Edits to a minibinder against 7,8-dihydroneopterin aldolase

The starting design was an 88-residue helical minibinder modelled against 7,8-dihydroneopterin aldolase from Bacteroidota, a folate biosynthesis enzyme.

Target sequence: MARIILEDMEFYAHHGCFLEERLVGARFIVNIAFDYNSTIAQTSDLLDDAVNYQQLYKIVKSELHKPNNLIEAVAQRIQIKILQEFPEIRYLKVRLAKLNPPVGGKVKSVAVELEKSLEIRKFE

Starting design: NGPVEFNPEEERGIELLKVFAVAYEKALEDEDFSMKKVAKDFVDSLGDEDDKRALLALVEKIKQVQRERGQNASPNMQILLMVVRGAL

Predicted starting complex, target first:
């Protein structure tokens, strides 16, 4: 198993329950970590035998541009789409942070973190 | 909740609110952060009374739309509304 990490992917998007969040938008940071069996890719040195992280980034970008009220819903869509596209993933963590939330106080970010482990599903 | 329409004054207000968002983000780096101070400094920096009125028109529109949806305006918008009203 290898763990691949996409760190601090930055986006500008319009998620939130407040109208000004939809009008103005906010900065978002996405962090993804996943495990897959890298044995074939480590031996072959071929991109087709590895999880294509450029395609993974495109999924995140596409889902981030679909506005939602709750960042939990956005993070869930990202998780679902990644697992659908890359069934070889055995573990996935998605962290989505909205910077500078409009809470009236000093809060640099609010974040949601979703994890999924799929090792047992192979036998069900 | 369908699309919200804005008149030209409210559209100018949206542009001013984007500038306010930058000021708010910078102020979060301060150890002495105060939302009221950030809002007051921003509104006072608007030298044009028409810009203050545009910002007011937008924030009042935001409050109205949130109320029609059964929601309160965000704490940031409630503070900004109070500050801009006091400056006019």

The binder spanned two patches. Its F6, I14, L17, K18, I62 and V65 lay against the target helix bearing L19, E20, L23 and V24. Its Y24, L28, D30, F33, P75 and N76 met the target loop running from N100 to K106, while binder E25 formed a salt bridge with target R27 on a nearby strand.

All structures and effects on binding here came from prediction, so they are plausible estimates and not measurements. Each mutant was built on and compared with the baseline, the best design up to that point. Residues belong to the binder unless marked as the target's.

F6S/D30R was predicted to destabilize the complex. F6, in the N-terminal loop, had rested on target L23; serine made no lasting contact, and I14 lost that leucine too. R30 kept its loop's hydrogen bond to target K106, which used the binder's backbone. Lost hydrophobic cover was a plausible cause, although placing arginine near a lysine may also have contributed.

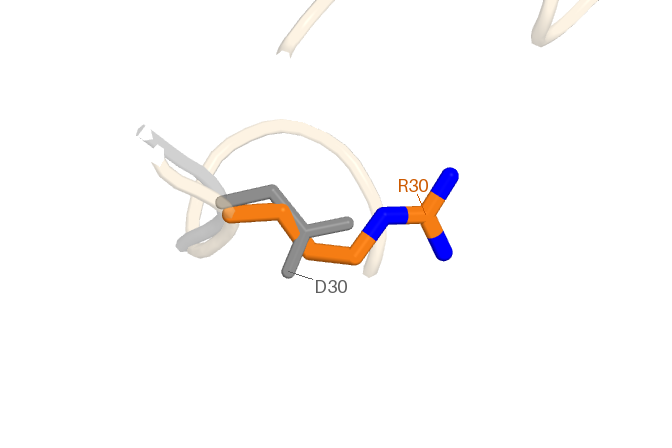
The D30R site, with no target residue near enough to draw; close-ups show old side chains in gray, new ones in orange and target residues in blue. The close-ups each come from a single predicted structure, whose polar contacts are dashed; the description keeps to bonds found in a majority of the models.

M35Y/Q66V/S74V was predicted to destabilize the complex severely. In the baseline, Q66 on helix 3 hydrogen-bonded to the backbone of target L19, loop residue S74 bonded to target E20 beside target F18, and M35 on helix 2 grazed target G104. Valine side chains can make neither bond, but the mutant could not be placed reliably, so its actual contacts remained unknown.

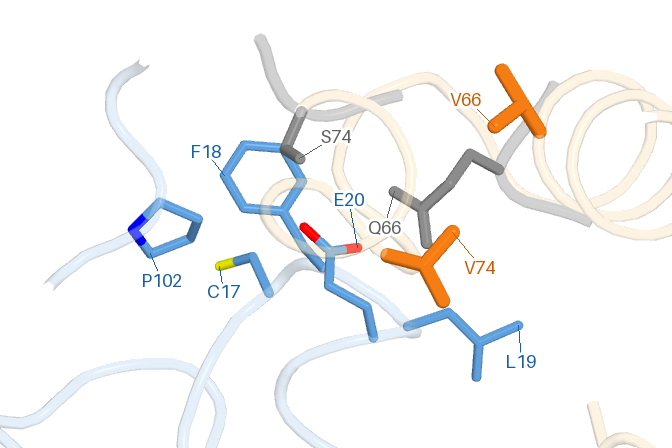
S74V and Q66V, laid onto the baseline pose, near target C17, F18, L19, E20 and P102.

The prediction for F6M/A73E was a destabilized complex. Methionine still reached target L23, and loop position 73 remained marginal to target F18. However, I14 lost target L23 and Q66 lost its bond to the target L19 backbone. A flexible methionine may have supported this patch less well than the aromatic ring, though its effect was not isolated.

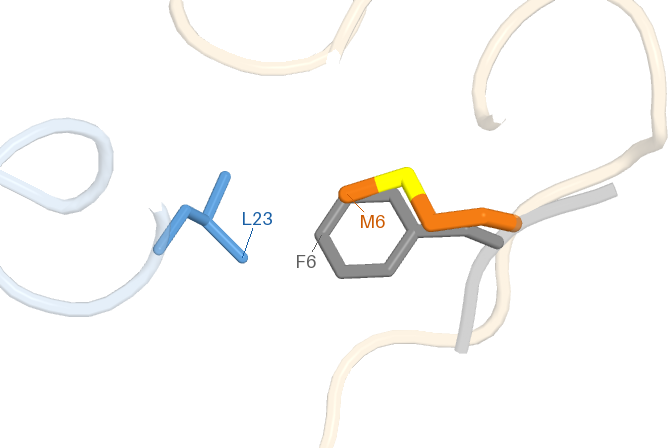
F6M beside target L23.

Y24K/Q66E was predicted to stabilize the complex. On helix 1, lysine kept the tyrosine's hydrogen bond to the backbone of target P101 and also lay against and bonded to target N100. A flexible chain ending in a hydrogen-bond donor probably suited this loop's exposed oxygens. E66 preserved the bond to the target L19 backbone, despite a like charge nearby at target E20, and Q71 gained one to the target C17 backbone. This mutant became the baseline.

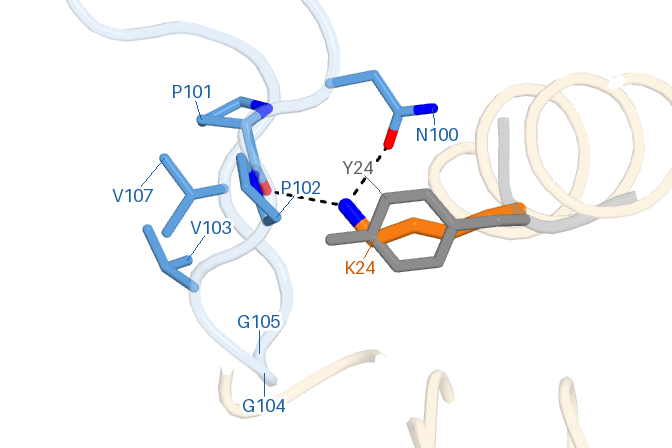
Y24K beside the target loop, including N100, P101 and P102.

With K18R/G86K, the predicted stability of the complex was essentially unchanged. Arginine on helix 1 kept the contact with target V24 and added a hydrogen bond to the target L23 backbone, while position 86 on helix 4 stayed out of the interface. The extra bond brought no evident benefit, and neither edit was kept.

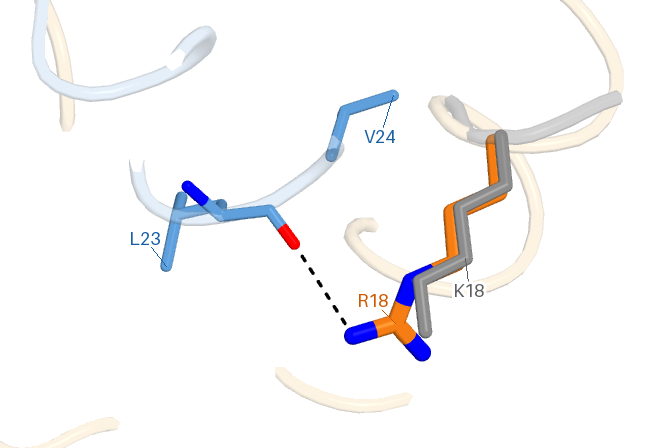
K18R near target L23 and V24.

E25Y/F33Y was predicted to destabilize the complex. Tyrosine at 25 traded the salt bridge with target R27 for contact with target L99 and K108. Y33, in the loop after helix 1, kept target K106 but lost target G105. Helix 1 contacts also shifted, and K24 lost its bond to the target P101 backbone. The new aromatic contacts apparently did not offset these losses.

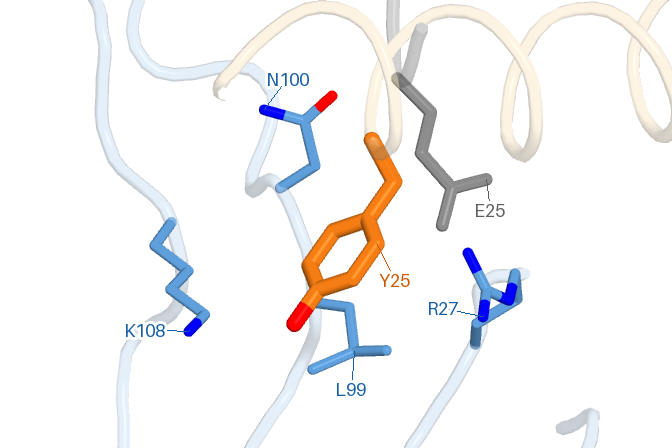
E25Y among target R27, L99, N100 and K108.

E31M/F33Y likewise destabilized the modelled complex. Loop position 31 only brushed target K106 with either side chain, but methionine removed a negative charge near that lysine. Y33 retained just a glancing contact with target K106, and K24 again lost its bond to target P101. The added hydroxyl may have disturbed the ring's fit against the target loop.

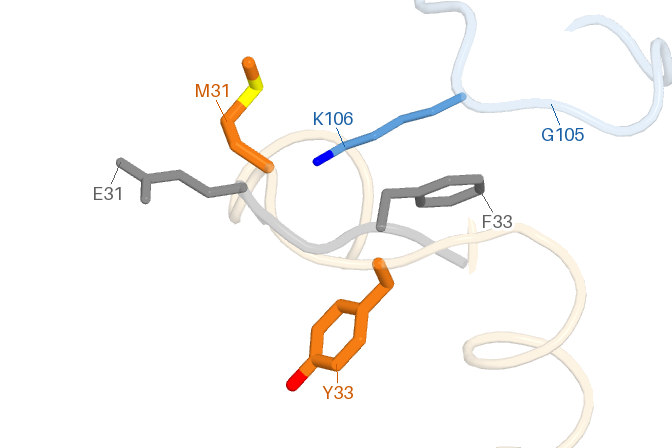
F33Y and E31M near target G105 and K106.

For E25D/D30L, the prediction was destabilization. Aspartate kept the salt bridge to target R27 and bonded to target N100, and L30 kept the backbone bond to target K106. Elsewhere, L28 lost target N100, and I14 and I62 lost target L23, although V4, I14 and Q71 found new contacts on the target helix. The shorter acid may have shifted the binder, or the charge at 30 may have mattered.

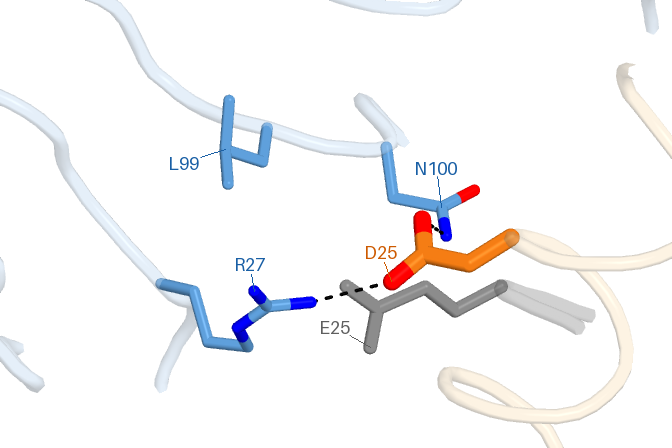
E25D near target R27, L99 and N100.

F33Y/P75N was also predicted to destabilize the complex. Here Y33 held both target G105 and K106. At the start of helix 4, however, proline had rested on target V103, whereas asparagine only skimmed target P102 through G104, and M35 lost target G104. Proline's rigid, nonpolar ring probably suited this spot better, but F33Y had accompanied other setbacks and could not be excluded.

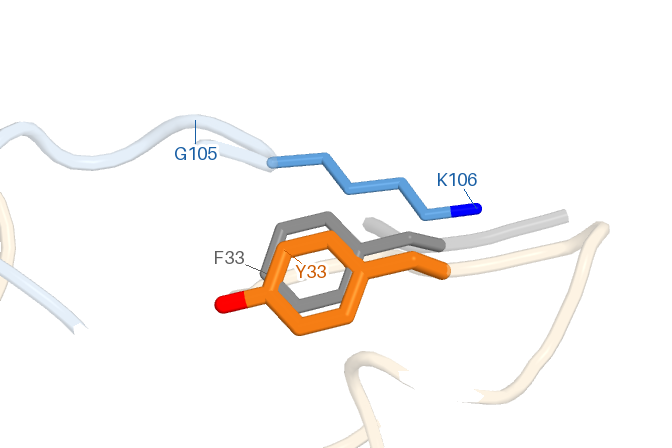
F33Y beside target G105 and K106.

A large destabilization was predicted for K18S/K24W/E66V. Serine hardly reached target V24. Tryptophan kept a hydrogen bond to target N100 but not the one to the target P101 backbone. Valine gave up the bond to the target L19 backbone, and Q71 lost its bond to target C17. Both patches thus lost contacts, and no single edit could be blamed.

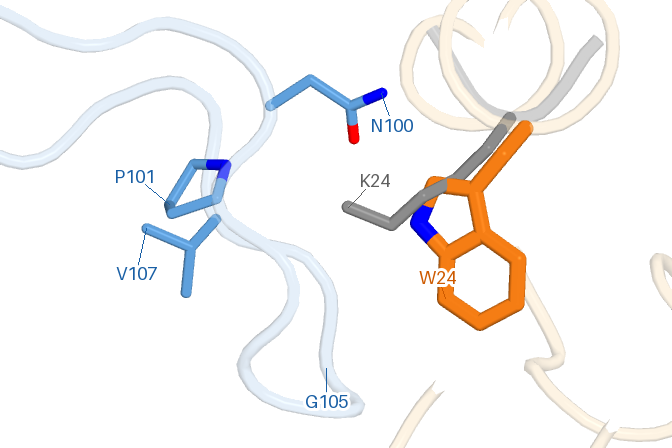
K24W near target N100, P101, G105 and V107.

S34D/N76T was predicted to stabilize the complex. On helix 4, threonine preserved the asparagine's contact with target P102 and its bond to the target G104 backbone, and added a bond to the P102 backbone. E25 also settled against target N100. A compact hydroxyl side chain plausibly fitted this proline- and glycine-rich turn well. Loop position 34 made no persistent contact before or after, although its new charge could have helped indirectly. Both edits entered the baseline.

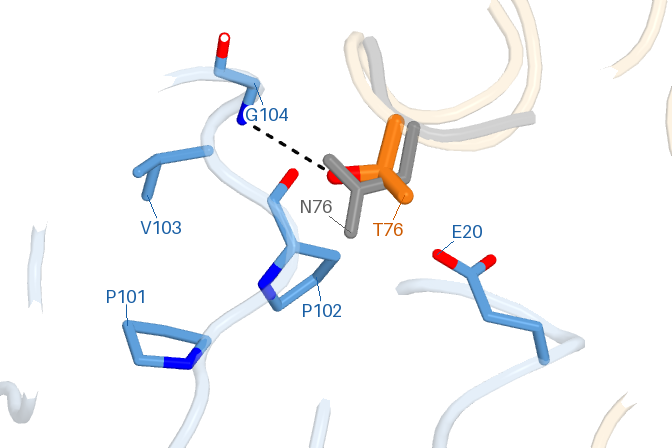
N76T near target E20 and the loop from P101 to G104.

E25D/E31K/Q71T destabilized the predicted complex. D25 still paired with target R27 and bonded to target N100, but A21 and K24 lost their bonds to N100, and K24 also lost target P101. E31 had by now formed a backbone bond to target K106, which was missing with lysine, possibly through charge repulsion. In the loop after helix 3, the shorter T71 no longer reached the target C17 backbone.

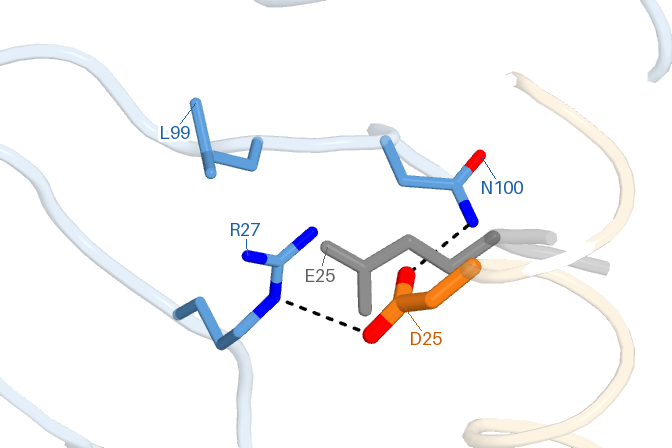
E25D with target R27, L99 and N100.

L17F/E25A/L28V, all on helix 1, was predicted to destabilize the complex strongly. Alanine removed the salt bridge to target R27. Valine still touched target K106, V107 and K108 but fell short of target N100, which leucine had covered. F17 added target E20 to its contact with target V24, while I14 lost target L23 and T76 lost a bond to target P102. Shortening two neighboring side chains probably loosened the hold on the target loop.

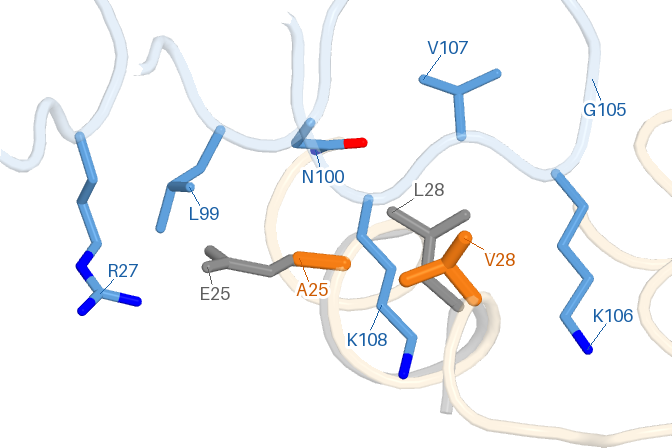
L28V and E25A near target R27, N100 and K106 through K108.

Q71W/I79T also produced a large predicted destabilization. Tryptophan spread across target C17, F18, L19 and R22, but gave up glutamine's bond to the C17 backbone. E66 lost its bond to target L19, I62 lost target E20 and S74 lost target P102. On helix 4, T79 lost isoleucine's light touch on target G104. The bulky ring may have gained surface by displacing better-placed neighbors.

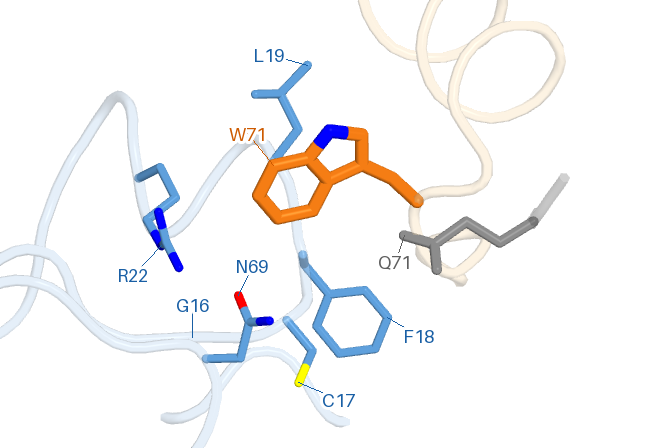
Q71W, with the baseline binder laid onto the new pose, near target C17, F18, L19 and R22.

E31A/I62M was predicted to destabilize the complex. On helix 3, methionine touched the same target L19, E20 and L23 as isoleucine, yet E66 lost its bond to the L19 backbone and I14 lost L23. A31 lacked the backbone bond to target K106, and E29 lost a salt bridge to target K108. Either the lost charge or the altered side-chain shape could have been responsible.

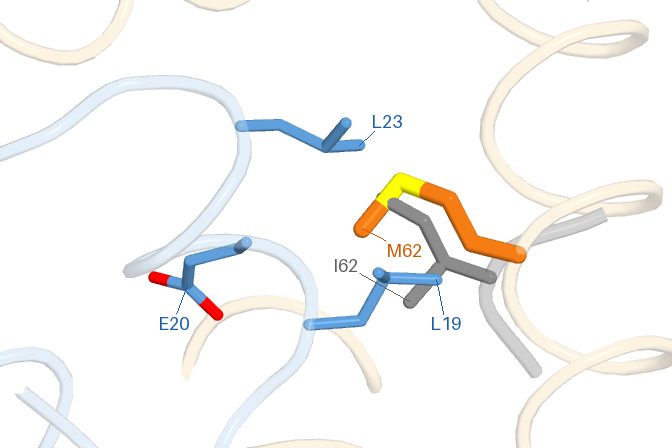
I62M against target L19, E20 and L23.

The prediction for R12E/A21S/M35E was a stabilized complex. S21, on helix 1, kept alanine's backbone bond to target N100 and added one through its hydroxyl. E35 stayed against target G104, as methionine had, and bonded to the backbone of target G104 and G105, whose exposed amides probably suited a carboxylate. I79 moved onto target G104, while T76 lost its bond there. Position 12 remained outside the interface. Their separate contributions were unresolved, and all three edits were carried forward.

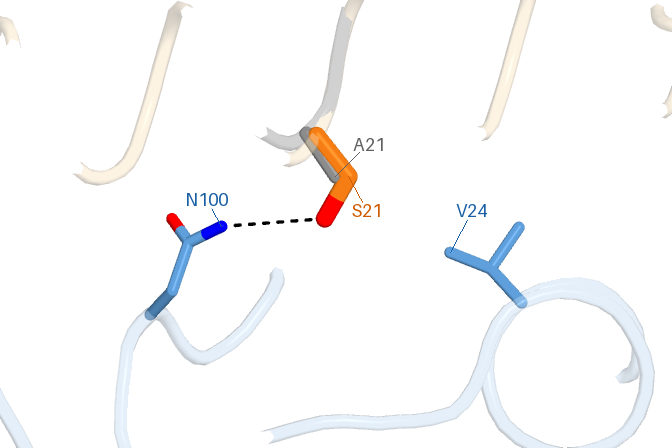
A21S near target V24 and N100.

E31D/F33A was predicted to destabilize the complex markedly. D31 preserved both the charge and the backbone bond to target K106. Alanine, in contrast, left target G105 and scarcely met K106. L28 also lost target N100 and K108, and S21 lost its side-chain bond to N100. Removal of the ring was the likelier cause, suggesting that F33 helped seat this whole region.

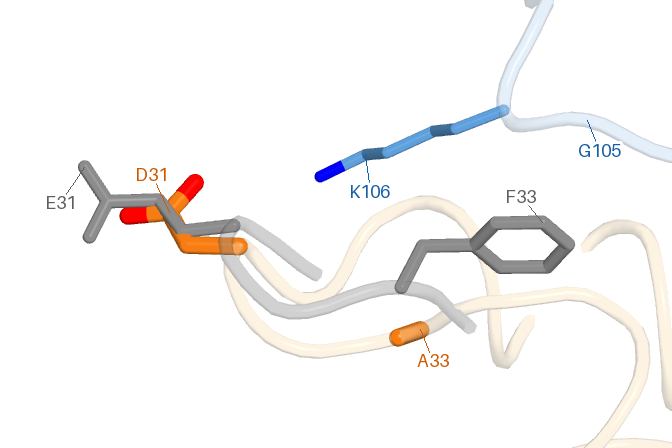
F33A and E31D near target G105 and K106.

I14Q/S74E severely destabilized the modelled complex, and no dependable binding arrangement emerged. In the baseline, I14 covered target L23, while S74 sat against target F18 and P102 and bonded to target E20. Glutamine would put a polar group on a hydrophobic contact, and glutamate would bring a larger, like-charged group toward E20. These explanations rested on the baseline structure alone.

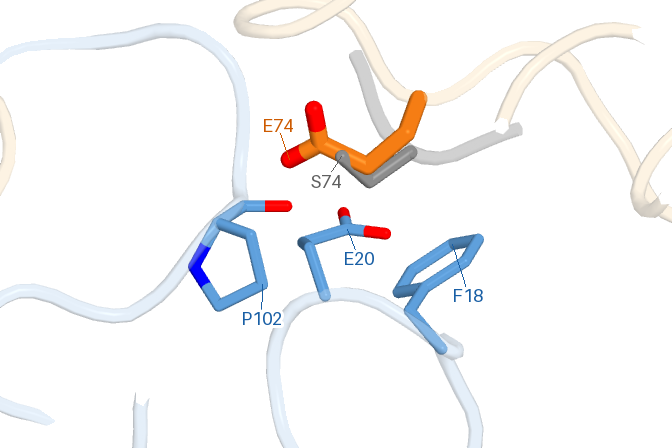
S74E near target F18, E20 and P102.

E25D/V65H was predicted to destabilize the complex. Aspartate again kept the salt bridge to target R27, and histidine on helix 3 still touched target L19. V4 and R69 gained contacts with target L19 and C17, respectively, but S21 lost its side-chain bond to target N100, and L28 and E29 lost target K108. Every E25D mutant had fared worse and lost a neighboring contact with N100, hinting that glutamate's length mattered, although the edit was never tested alone.

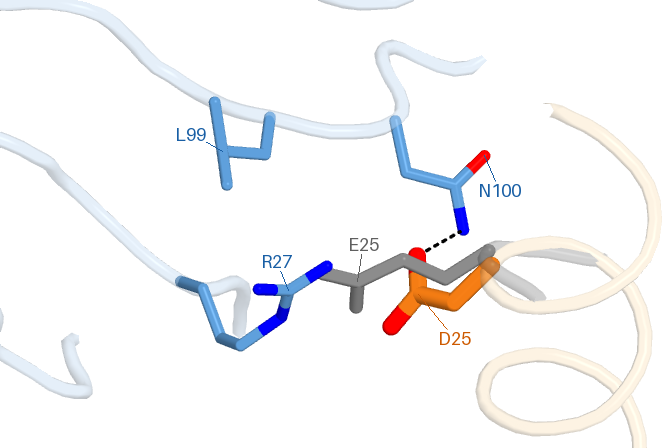
E25D beside target R27, L99 and N100.

The best design overall was the last baseline, R12E/A21S/K24 notwithstanding its mixed origins a single sequence combining Y24K/Q66E, S34D/N76T and R12E/A21S/M35E. It was predicted to form a far more stable complex than the starting design, with a confidently modelled interface.

Final design: NGPVEFNPEEEEGIELLKVFSVAKEKALEDEDFDEKKVAKDFVDSLGDEDDKRALLALVEKIKQVERERGQNASPTMQILLMVVRGAL

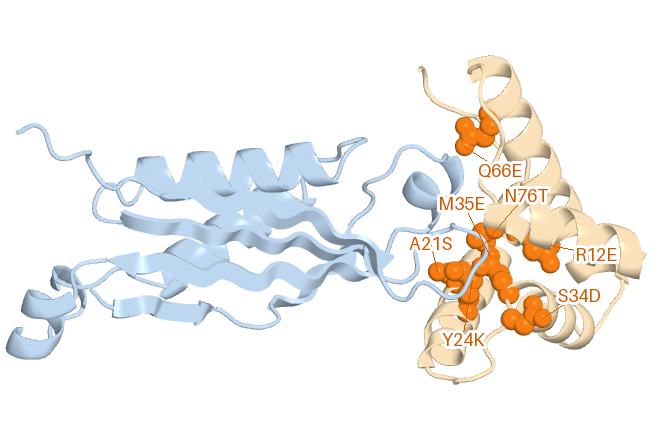
The final complex, with the target in pale blue, the binder in pale orange and side chains that differ from the start as orange spheres.

Taken together, the predictions favored nonpolar cover on the target's L19, L23 and V24, supplied by F6, I14, L17, I62 and V65, with a long side chain at 18. Around that patch they favored polar groups able to reach the target L19 and C17 backbones, at 66 and 71, and a small hydroxyl at 74 facing target E20. Along the target loop from N100 to K108, they favored L28, F33 and P75 for shape, S21, K24, E35 and T76 for hydrogen bonds, largely to backbone atoms, and acidic residues at 25 and 29 opposite target R27 and K108.

The predictions disfavored mutants that shrank the hydrophobic side chains at 6, 28 or 33, put tyrosine at 33 or tryptophan at 24 or 71, placed valine at 66, or replaced E25 or S74. Because edits always came in groups, these preferences were inferences, but added contacts generally did not help when existing ones were lost at the same time.